Engineer: The target is the protein component of ribonuclease P from a Xanthomonadales bacterium: MPRDAGFPRIARITSAADYRQAFADGSRLSAARLSVRARLRVDSTDGARLGMAISKRNAKTAVLRNRIKRVLRDRFRHLRSQLPALDLVVQLRGPISMAQTPGLADEFTQLLARACRRLNLPYSEPALAATAADQSCKDAH

The starting nanobody, numbered sequentially rather than by an antibody scheme, is: QVQLQESGGGLVQPGGSLRLSCAASGTSISNKMMGWYRQAPGKERELVASIYRNGSTNYAESVEGRFTISRDNVKNTLYLQMNSLKPEDTAMYYCRDYNYNSWGQGTQVTVSS

Co-folded model of the target and the binder:
């Protein structure tokens, strides 16, 4: 199965140069466990892209890092159609445990809303049926 | 090079209607986020309406129910239908292409008795 089903390559930051630009030029926002760099992209029709810089220092095991990435990617997939063409890089602010991973999705959503407000961009709160369009892949529950 | 040209502004009485147009060139407006903003004298530019990639829309509370954003992909033109206009809607109106962070030149709307 392709690794990018439901998280296509056009939705990922894939180059070191683009990561560097997000860190150099992006607005930084932080919450309890996550920080985000948000940069409005020019000359692209591909929509929002997500990069994740999940360090081994803050997430010691591969199982934990993969859990964090899955939680963030799933939430991003549901929000992406409502986001402008932003490059978003997510990092951990410090060590995190497996028990804390379920709360990351809501924290990420709040950070994105704050980033859009800071950048004078539209933000729509998650609609009642925000996940309905993605139900074709729901059997992973 | 992306260019956005607003038109359709003018002087109108309270309760009147106007339709603003934003003709785009150098880019397609299909499948991307577009928006209308306004700036009254002495105020910051504020979001009025946006249309998302999937066609859903978002409105400022002050215009909800009175304004409608739409687009015509064939004409490559974004619209703002403004009904039940009030003096507080007086402003310069701009369209915005979020992918290129581009703005139009603006069109003036004046609502005055």
């Amino acid at each position: 199965m392709p690794r990018d089903a439901g998280f296509p390559r056009i939705a990922r930051i894939t180059s070191a140069a683009d990561y560097r630009q997000a860190f150099a030029d992006g607005s930084r926002l932080s919450a309890a466990r996550l920080s985000v760099r948000a940069r409005l992209r020019v000359d692209s029709t591909d929509g929002a892209r997500l990069g994740m810089a999940i360090s081994k220092r803050n997430a010691k095991t591969a199982v934990l890092r993969n859990r964090i990435k899955r939680v963030l990617r799933d939430r991003f997939r549901h929000l992406r159609s409502q986001l402008p063409a932003l490059d978003l890089v997510v990092q951990l602010r410090g060590p995190i445990s497996m028990a804390q991973t379920p709360g990351l999705a809501d924290e990420f959503t709040q950070l994105l809303a704050r980033a859009c407000r800071r950048l004078n961009l539209p933000y729509s709160e998650p609609a009642l049926a925000a996940t309905a369009a993605d139900q074709s892949c729901k059997d992973a529950h | 090079q992306v260019q956005l040209q607003e038109s359709g502004g003018g002087l109108v009485q309270p309760g009147g209607s106007l339709r603003l147009s934003c003709a785009a060139s150098g880019t397609s407006i299909s499948n991307k986020m577009m928006g209308w903003y306004r700036q009254a004298p002495g105020k910051e530019r504020e979001l009025v309406a946006s249309i998302y990639r999937n066609g859903s829309t978002n409105y400022a509370e002050s215009v909800e129910g009175r304004f409608t954003i739409s687009r015509d992909n064939v004409k490559n033109t974004l619209y703002l239908q403004m009904n039940s206009l009030k003096p507080e809607d007086t402003a310069m109106y701009y369209c915005r292409d979020y992918n290129y962070n581009s703005w139009g030149q603006g069109t003036q709307v004046t609502v005055s008795s």

Where does it sit?

Analyst: On a site made mostly of loops, spanning target residues 40–45, 80–85 and 120–124. The binder's Met33, Leu47, Ser50 and Tyr98 gather around target Pro122, while CDR3 also runs along target Asp43 and Ser44. All structures and outcomes here are computed, with nothing measured in an experiment.

Engineer: What does Tyr100Arg do in CDR3?

Analyst: It comes out ahead in the prediction and is carried forward. Tyr100 rests against target Asp43, whereas arginine forms a salt bridge with it, so pairing opposite charges probably helps. The binder's framework Arg45 also gains a hydrogen bond to target Asn120.

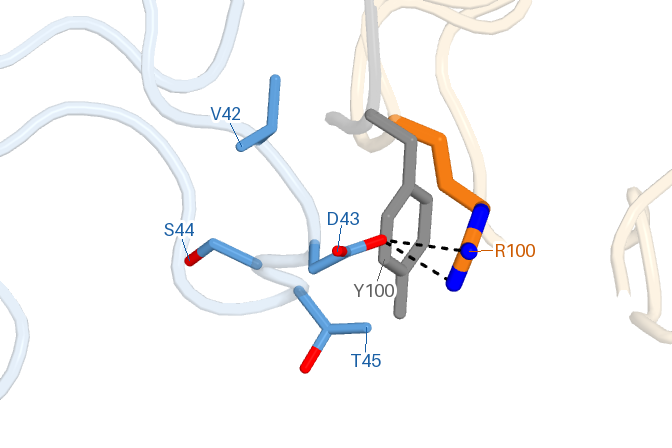
Tyr100Arg beside target Asp43, with the old side chain gray, the new one orange and target residues blue. Dashes in these pictures mark polar contacts in a single prediction; a bond that most other predictions lack is treated as absent in the text.

Engineer: And Tyr98Phe, in the same loop?

Analyst: That mutant falls far behind the best design so far and is dropped. Tyr98 lies against target Leu121 and Pro122, but with phenylalanine the binder has no reliable predicted placement. Only a hydroxyl is removed, and the contacts don't explain so large an effect.

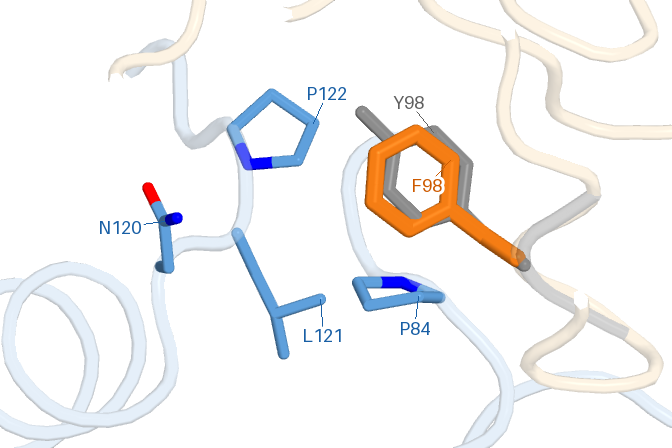
Tyr98Phe overlaid on the earlier design's pose, near target Pro84, Leu121 and Pro122.

Engineer: How does Asn58Asp fare in CDR2?

Analyst: The prediction puts it behind, so Asn58 stays. Its amide hydrogen-bonds to target Ser124, which aspartate only grazes. Aspartate has a similar shape but is charged and cannot donate a side-chain hydrogen bond, and either difference could matter.

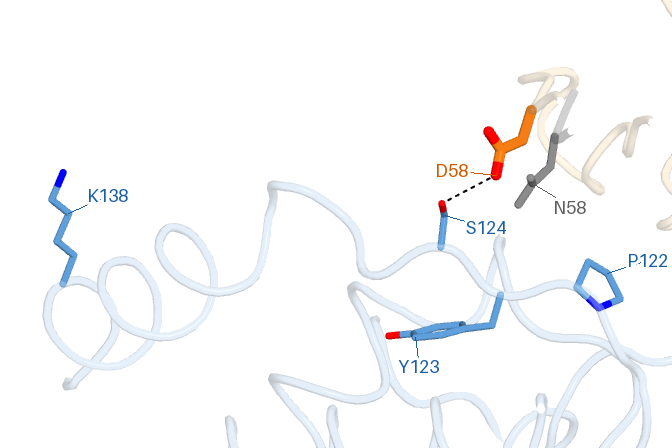
Asn58Asp near target Pro122, Tyr123 and Ser124.

Engineer: What about Tyr98Phe, Asn99Asp and Arg100Tyr together?

Analyst: This mutant comes out ahead and becomes the best design so far. Phe98 keeps target Leu121 and Pro122, adds Pro84, and makes a backbone hydrogen bond with Ala85. Asp99 gives up asparagine's hydrogen bonds to target Asp43 and Ser44. Tyr100 trades the salt bridge for a backbone hydrogen bond with Asp43 and lies along target residues 43–45. Elsewhere, the binder's Arg53 gains a hydrogen bond to the backbone of target Leu83.

The loop appears to settle differently, and no single substitution can take the credit. Since Tyr98Phe alone falls far behind, its effect evidently depends on its neighbours.

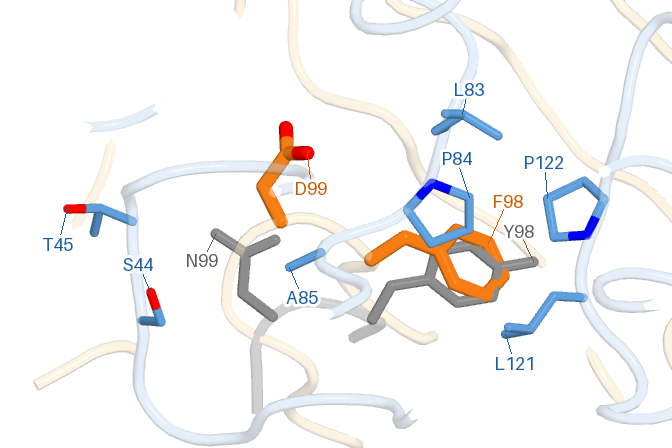
Tyr98Phe and Asn99Asp with target Ser44, Thr45, Pro84, Ala85, Leu121 and Pro122.

Engineer: From there, what happens with Phe98Met?

Analyst: It lands far behind, and Phe98 is kept. The ring sits against target Pro84, Leu121 and Pro122, while the methionine mutant yields no dependable complex. Aromatic faces stack well on proline rings, and a flexible chain may be a poor replacement despite being hydrophobic.

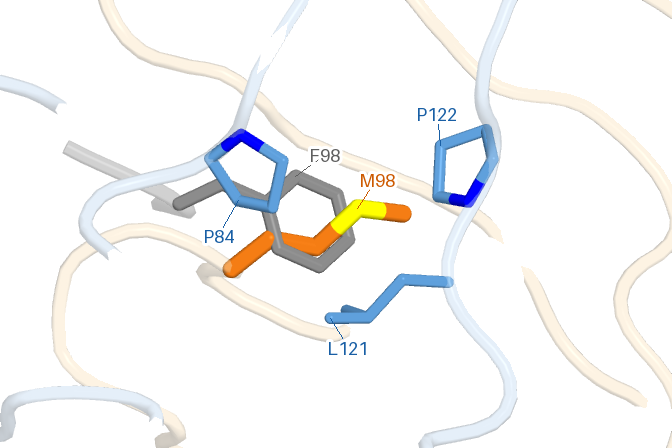
Phe98Met near target Pro84, Leu121 and Pro122.

Engineer: And Arg96Lys, at the base of CDR3?

Analyst: Far behind in the prediction, so arginine remains. Arg96 only brushes target Leu40, Asn120 and Leu121, yet with lysine the binder's placement becomes uncertain. Those light contacts don't account for the result, though keeping the positive charge is evidently not enough.

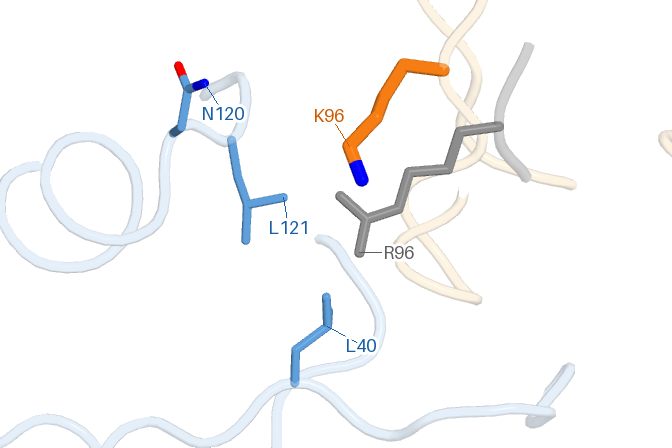
Arg96Lys near target Leu40, Asn120 and Leu121.

Engineer: What does Tyr52Phe do in CDR2?

Analyst: It moves ahead, giving a new best design so far. Tyr52 touches target Gln82, Pro122 and Tyr123; phenylalanine keeps the latter pair and meets Ser124 in place of Gln82. The hydroxyl has no evident hydrogen-bond partner on the target here, so removing it may let the ring settle more comfortably.

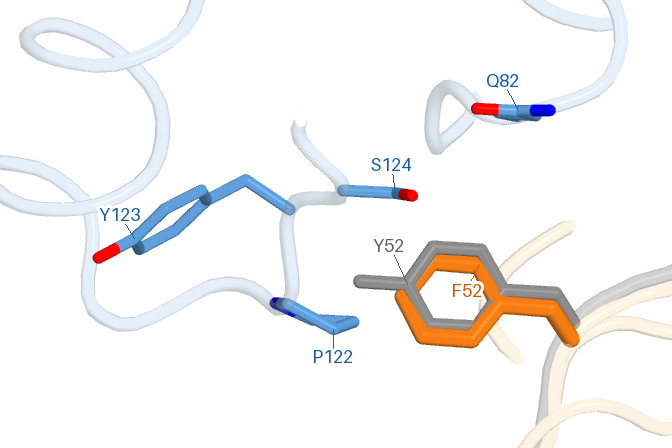
Tyr52Phe with target Gln82, Pro122, Tyr123 and Ser124.

Engineer: How about Tyr100Ser?

Analyst: It comes out about level, and Tyr100 stays. Serine loses the ring's contacts with target Asp43, Ser44 and Thr45 but preserves the backbone hydrogen bond with Asp43. That suggests the ring contributes little to predicted binding.

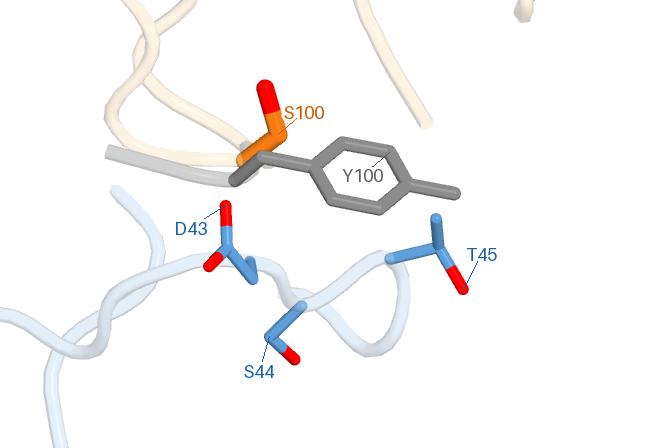
Tyr100Ser beside target Asp43, Ser44 and Thr45.

Engineer: What if Met33Ser in CDR1 is combined with Phe98Leu and Tyr100His?

Analyst: The combination ends up far behind and is discarded. Beforehand, Met33 spans target Gln82, Leu83, Pro84 and Pro122, Phe98 shares those prolines, and Tyr100 lies along Asp43 to Thr45. Afterwards there is no trustworthy arrangement to inspect. Shrinking the side chains at 33 and 98 could strip the cover from that hydrophobic patch, but the substitutions can't be separated.

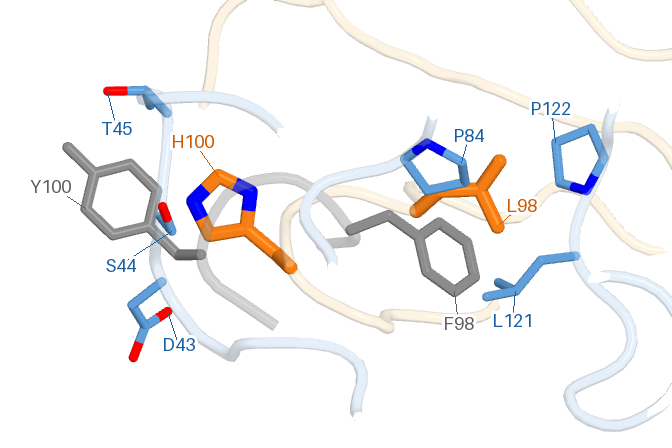
Phe98Leu and Tyr100His with target Asp43, Ser44, Thr45, Pro84, Leu121 and Pro122.

Engineer: And Phe52Trp?

Analyst: The prediction places it far behind, leaving Phe52 in place. Phenylalanine fits against target Pro122, Tyr123 and Ser124, while the tryptophan mutant finds no convincing position on the target. The larger ring system may be too bulky there.

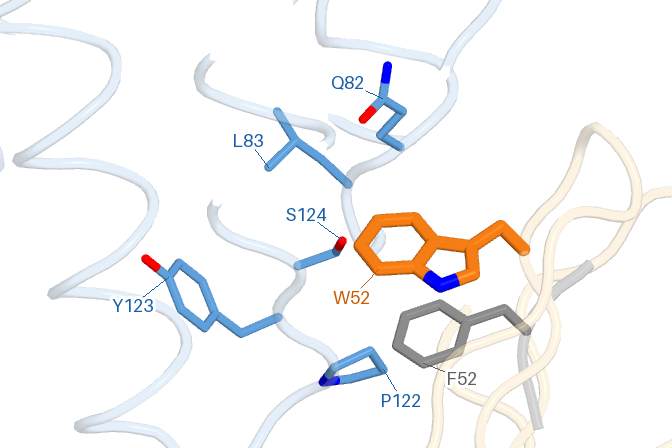
Phe52Trp near target Gln82, Leu83, Pro122, Tyr123 and Ser124.

Engineer: What comes of Met33Ile, Tyr100His and Asn101Tyr?

Analyst: Together they come out behind, and none is kept. Ile33 retains target Gln82, Leu83 and Pro122 but misses Pro84. His100 loses the backbone hydrogen bond with target Asp43 and hardly reaches it. Tyr101 still touches target Leu40 and Val42, without asparagine's hydrogen bond to the Arg41 backbone. The binder's Phe98 also lets go of target Pro84 and Ala85, and its Ser50 of Pro122. The loosening is widespread, with no one substitution clearly responsible.

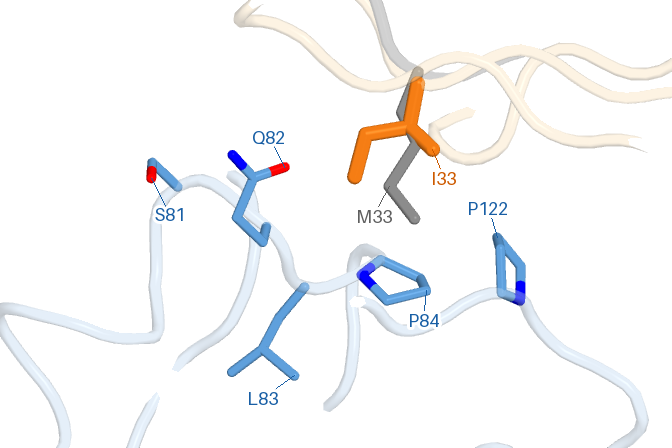
Met33Ile with target Ser81, Gln82, Leu83, Pro84 and Pro122.

Engineer: How do Phe52Leu, Arg53Leu and Arg96Glu do as a set?

Analyst: They trail far behind and are dropped, with no credible complex predicted. The mutant removes the ring lying against target Pro122 to Ser124, replaces an arginine that hydrogen-bonds to the backbone of target Ser81 and Leu83, and reverses the charge at binder position 96. Any of these could contribute.

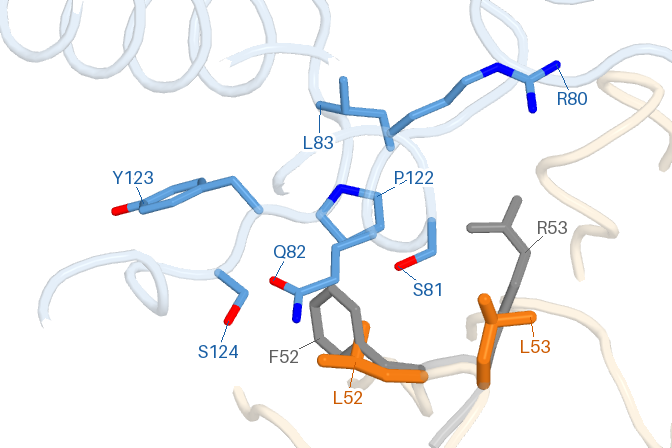
Phe52Leu and Arg53Leu overlaid on the earlier design's pose, near target Ser81, Leu83, Pro122 and Tyr123.

Engineer: What about Phe98Trp?

Analyst: It comes out far behind, so Phe98 carries on. The fit against target Pro84, Leu121 and Pro122 gives way to an unresolved placement. Taken with the methionine result, this suggests that size and shape matter here, beyond being hydrophobic or aromatic.

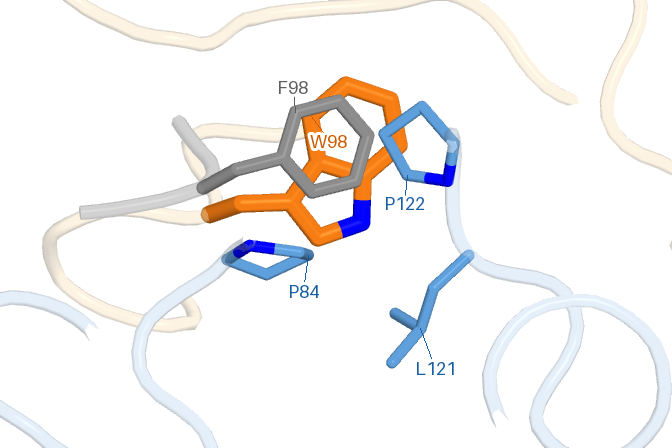
Phe98Trp near target Pro84, Leu121 and Pro122.

Engineer: And Lys32Pro, in CDR1?

Analyst: That one pulls ahead in the prediction and is kept. Neither lysine nor proline holds a steady contact with the target. However, the binder's Arg53 and Asn54 gain hydrogen bonds to target Gln82, while Tyr100 loses its contacts with target Asp43 and Ser44. Proline restricts the backbone and may reposition the neighbouring loops, though that indirect effect is an inference.

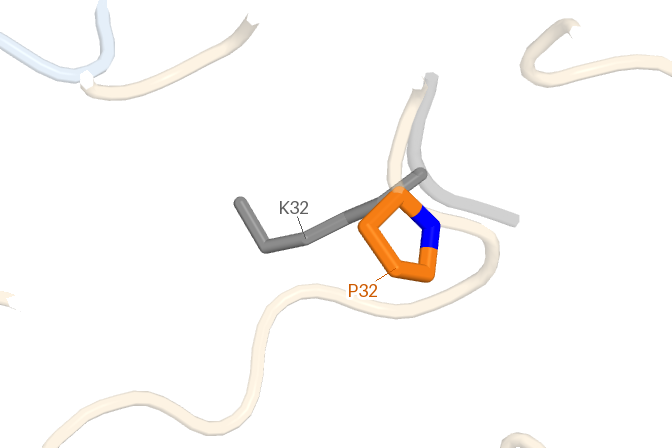
Lys32Pro, with no target residue close enough to be drawn.

Engineer: What happens with Phe52Tyr, Arg53Gln and Asp99Glu?

Analyst: This mutant comes out far behind the best design so far and is not adopted. Tyr52 gains a hydrogen bond to the backbone of target Ser124 but loses touch with Tyr123. Gln53 loses arginine's hydrogen bonds to target Ser81, Gln82 and Leu83, and Glu99 stays peripheral, like aspartate. The binder's Asn54, Phe98 and Asn101 also lose hydrogen bonds to target Gln82, Ala85 and Arg41, respectively. Losing Arg53 is a plausible cause, but it is never changed alone.

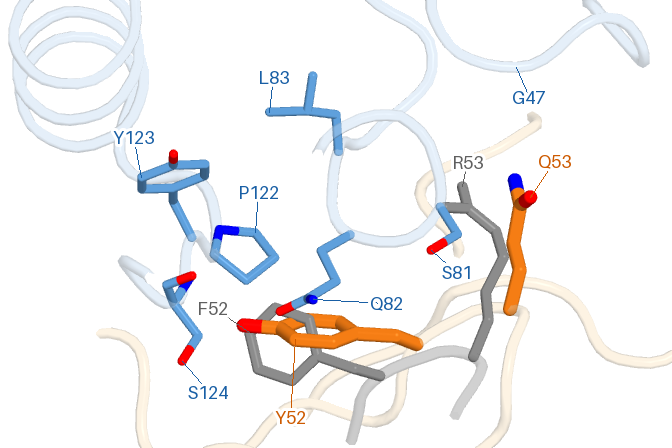
Phe52Tyr and Arg53Gln near target Ser81, Gln82, Leu83, Pro122, Tyr123 and Ser124.

Engineer: Which design is best overall?

Analyst: The one carrying Lys32Pro, Tyr52Phe, Tyr98Phe and Asn99Asp, with position 100 back at tyrosine. It comes out far ahead of the start in the prediction, with a confidently modelled interface: QVQLQESGGGLVQPGGSLRLSCAASGTSISNPMMGWYRQAPGKERELVASIFRNGSTNYAESVEGRFTISRDNVKNTLYLQMNSLKPEDTAMYYCRDFDYNSWGQGTQVTVSS

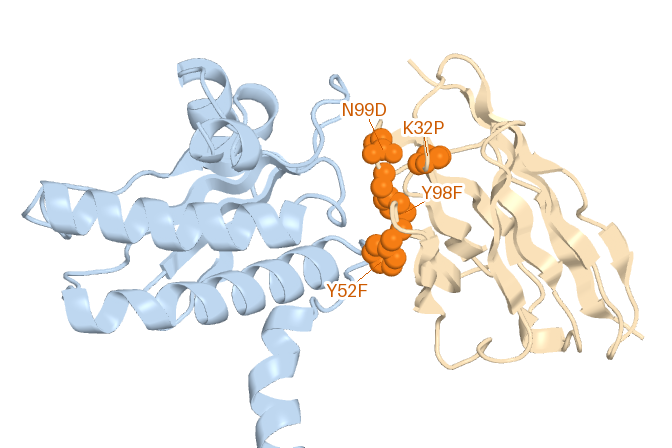
The whole final complex, with the target pale blue, the binder pale orange and side chains that differ from the start as orange spheres.

Engineer: So what does this target want from a binder?

Analyst: The predictions favor close hydrophobic cover over target Pro84, Leu121 and Pro122, supplied by the binder's Met33 and Phe98, with Leu47, Ser50 and Phe52 also meeting Pro122. Phenylalanine suits position 52, and suits 98 when Asp99 and Tyr100 accompany it.

Around that core, they favor hydrogen bonds to the target's exposed backbone: binder Arg53 to Ser81 and Leu83, Tyr37 to Asn120, Asn58 to Tyr123, and Asn101 to Arg41 and Ala85. The evidence for Arg53 and Asn101 comes from contacts and combined substitutions, and for Tyr37 from contacts alone. Binder position 100 is more tolerant, while Pro32 and Arg96 matter despite little or no direct contact.

The predictions argue against tryptophan at binder positions 52 and 98, methionine at 98, lysine at 96, aspartate at 58, and judging a CDR3 substitution apart from its neighbours.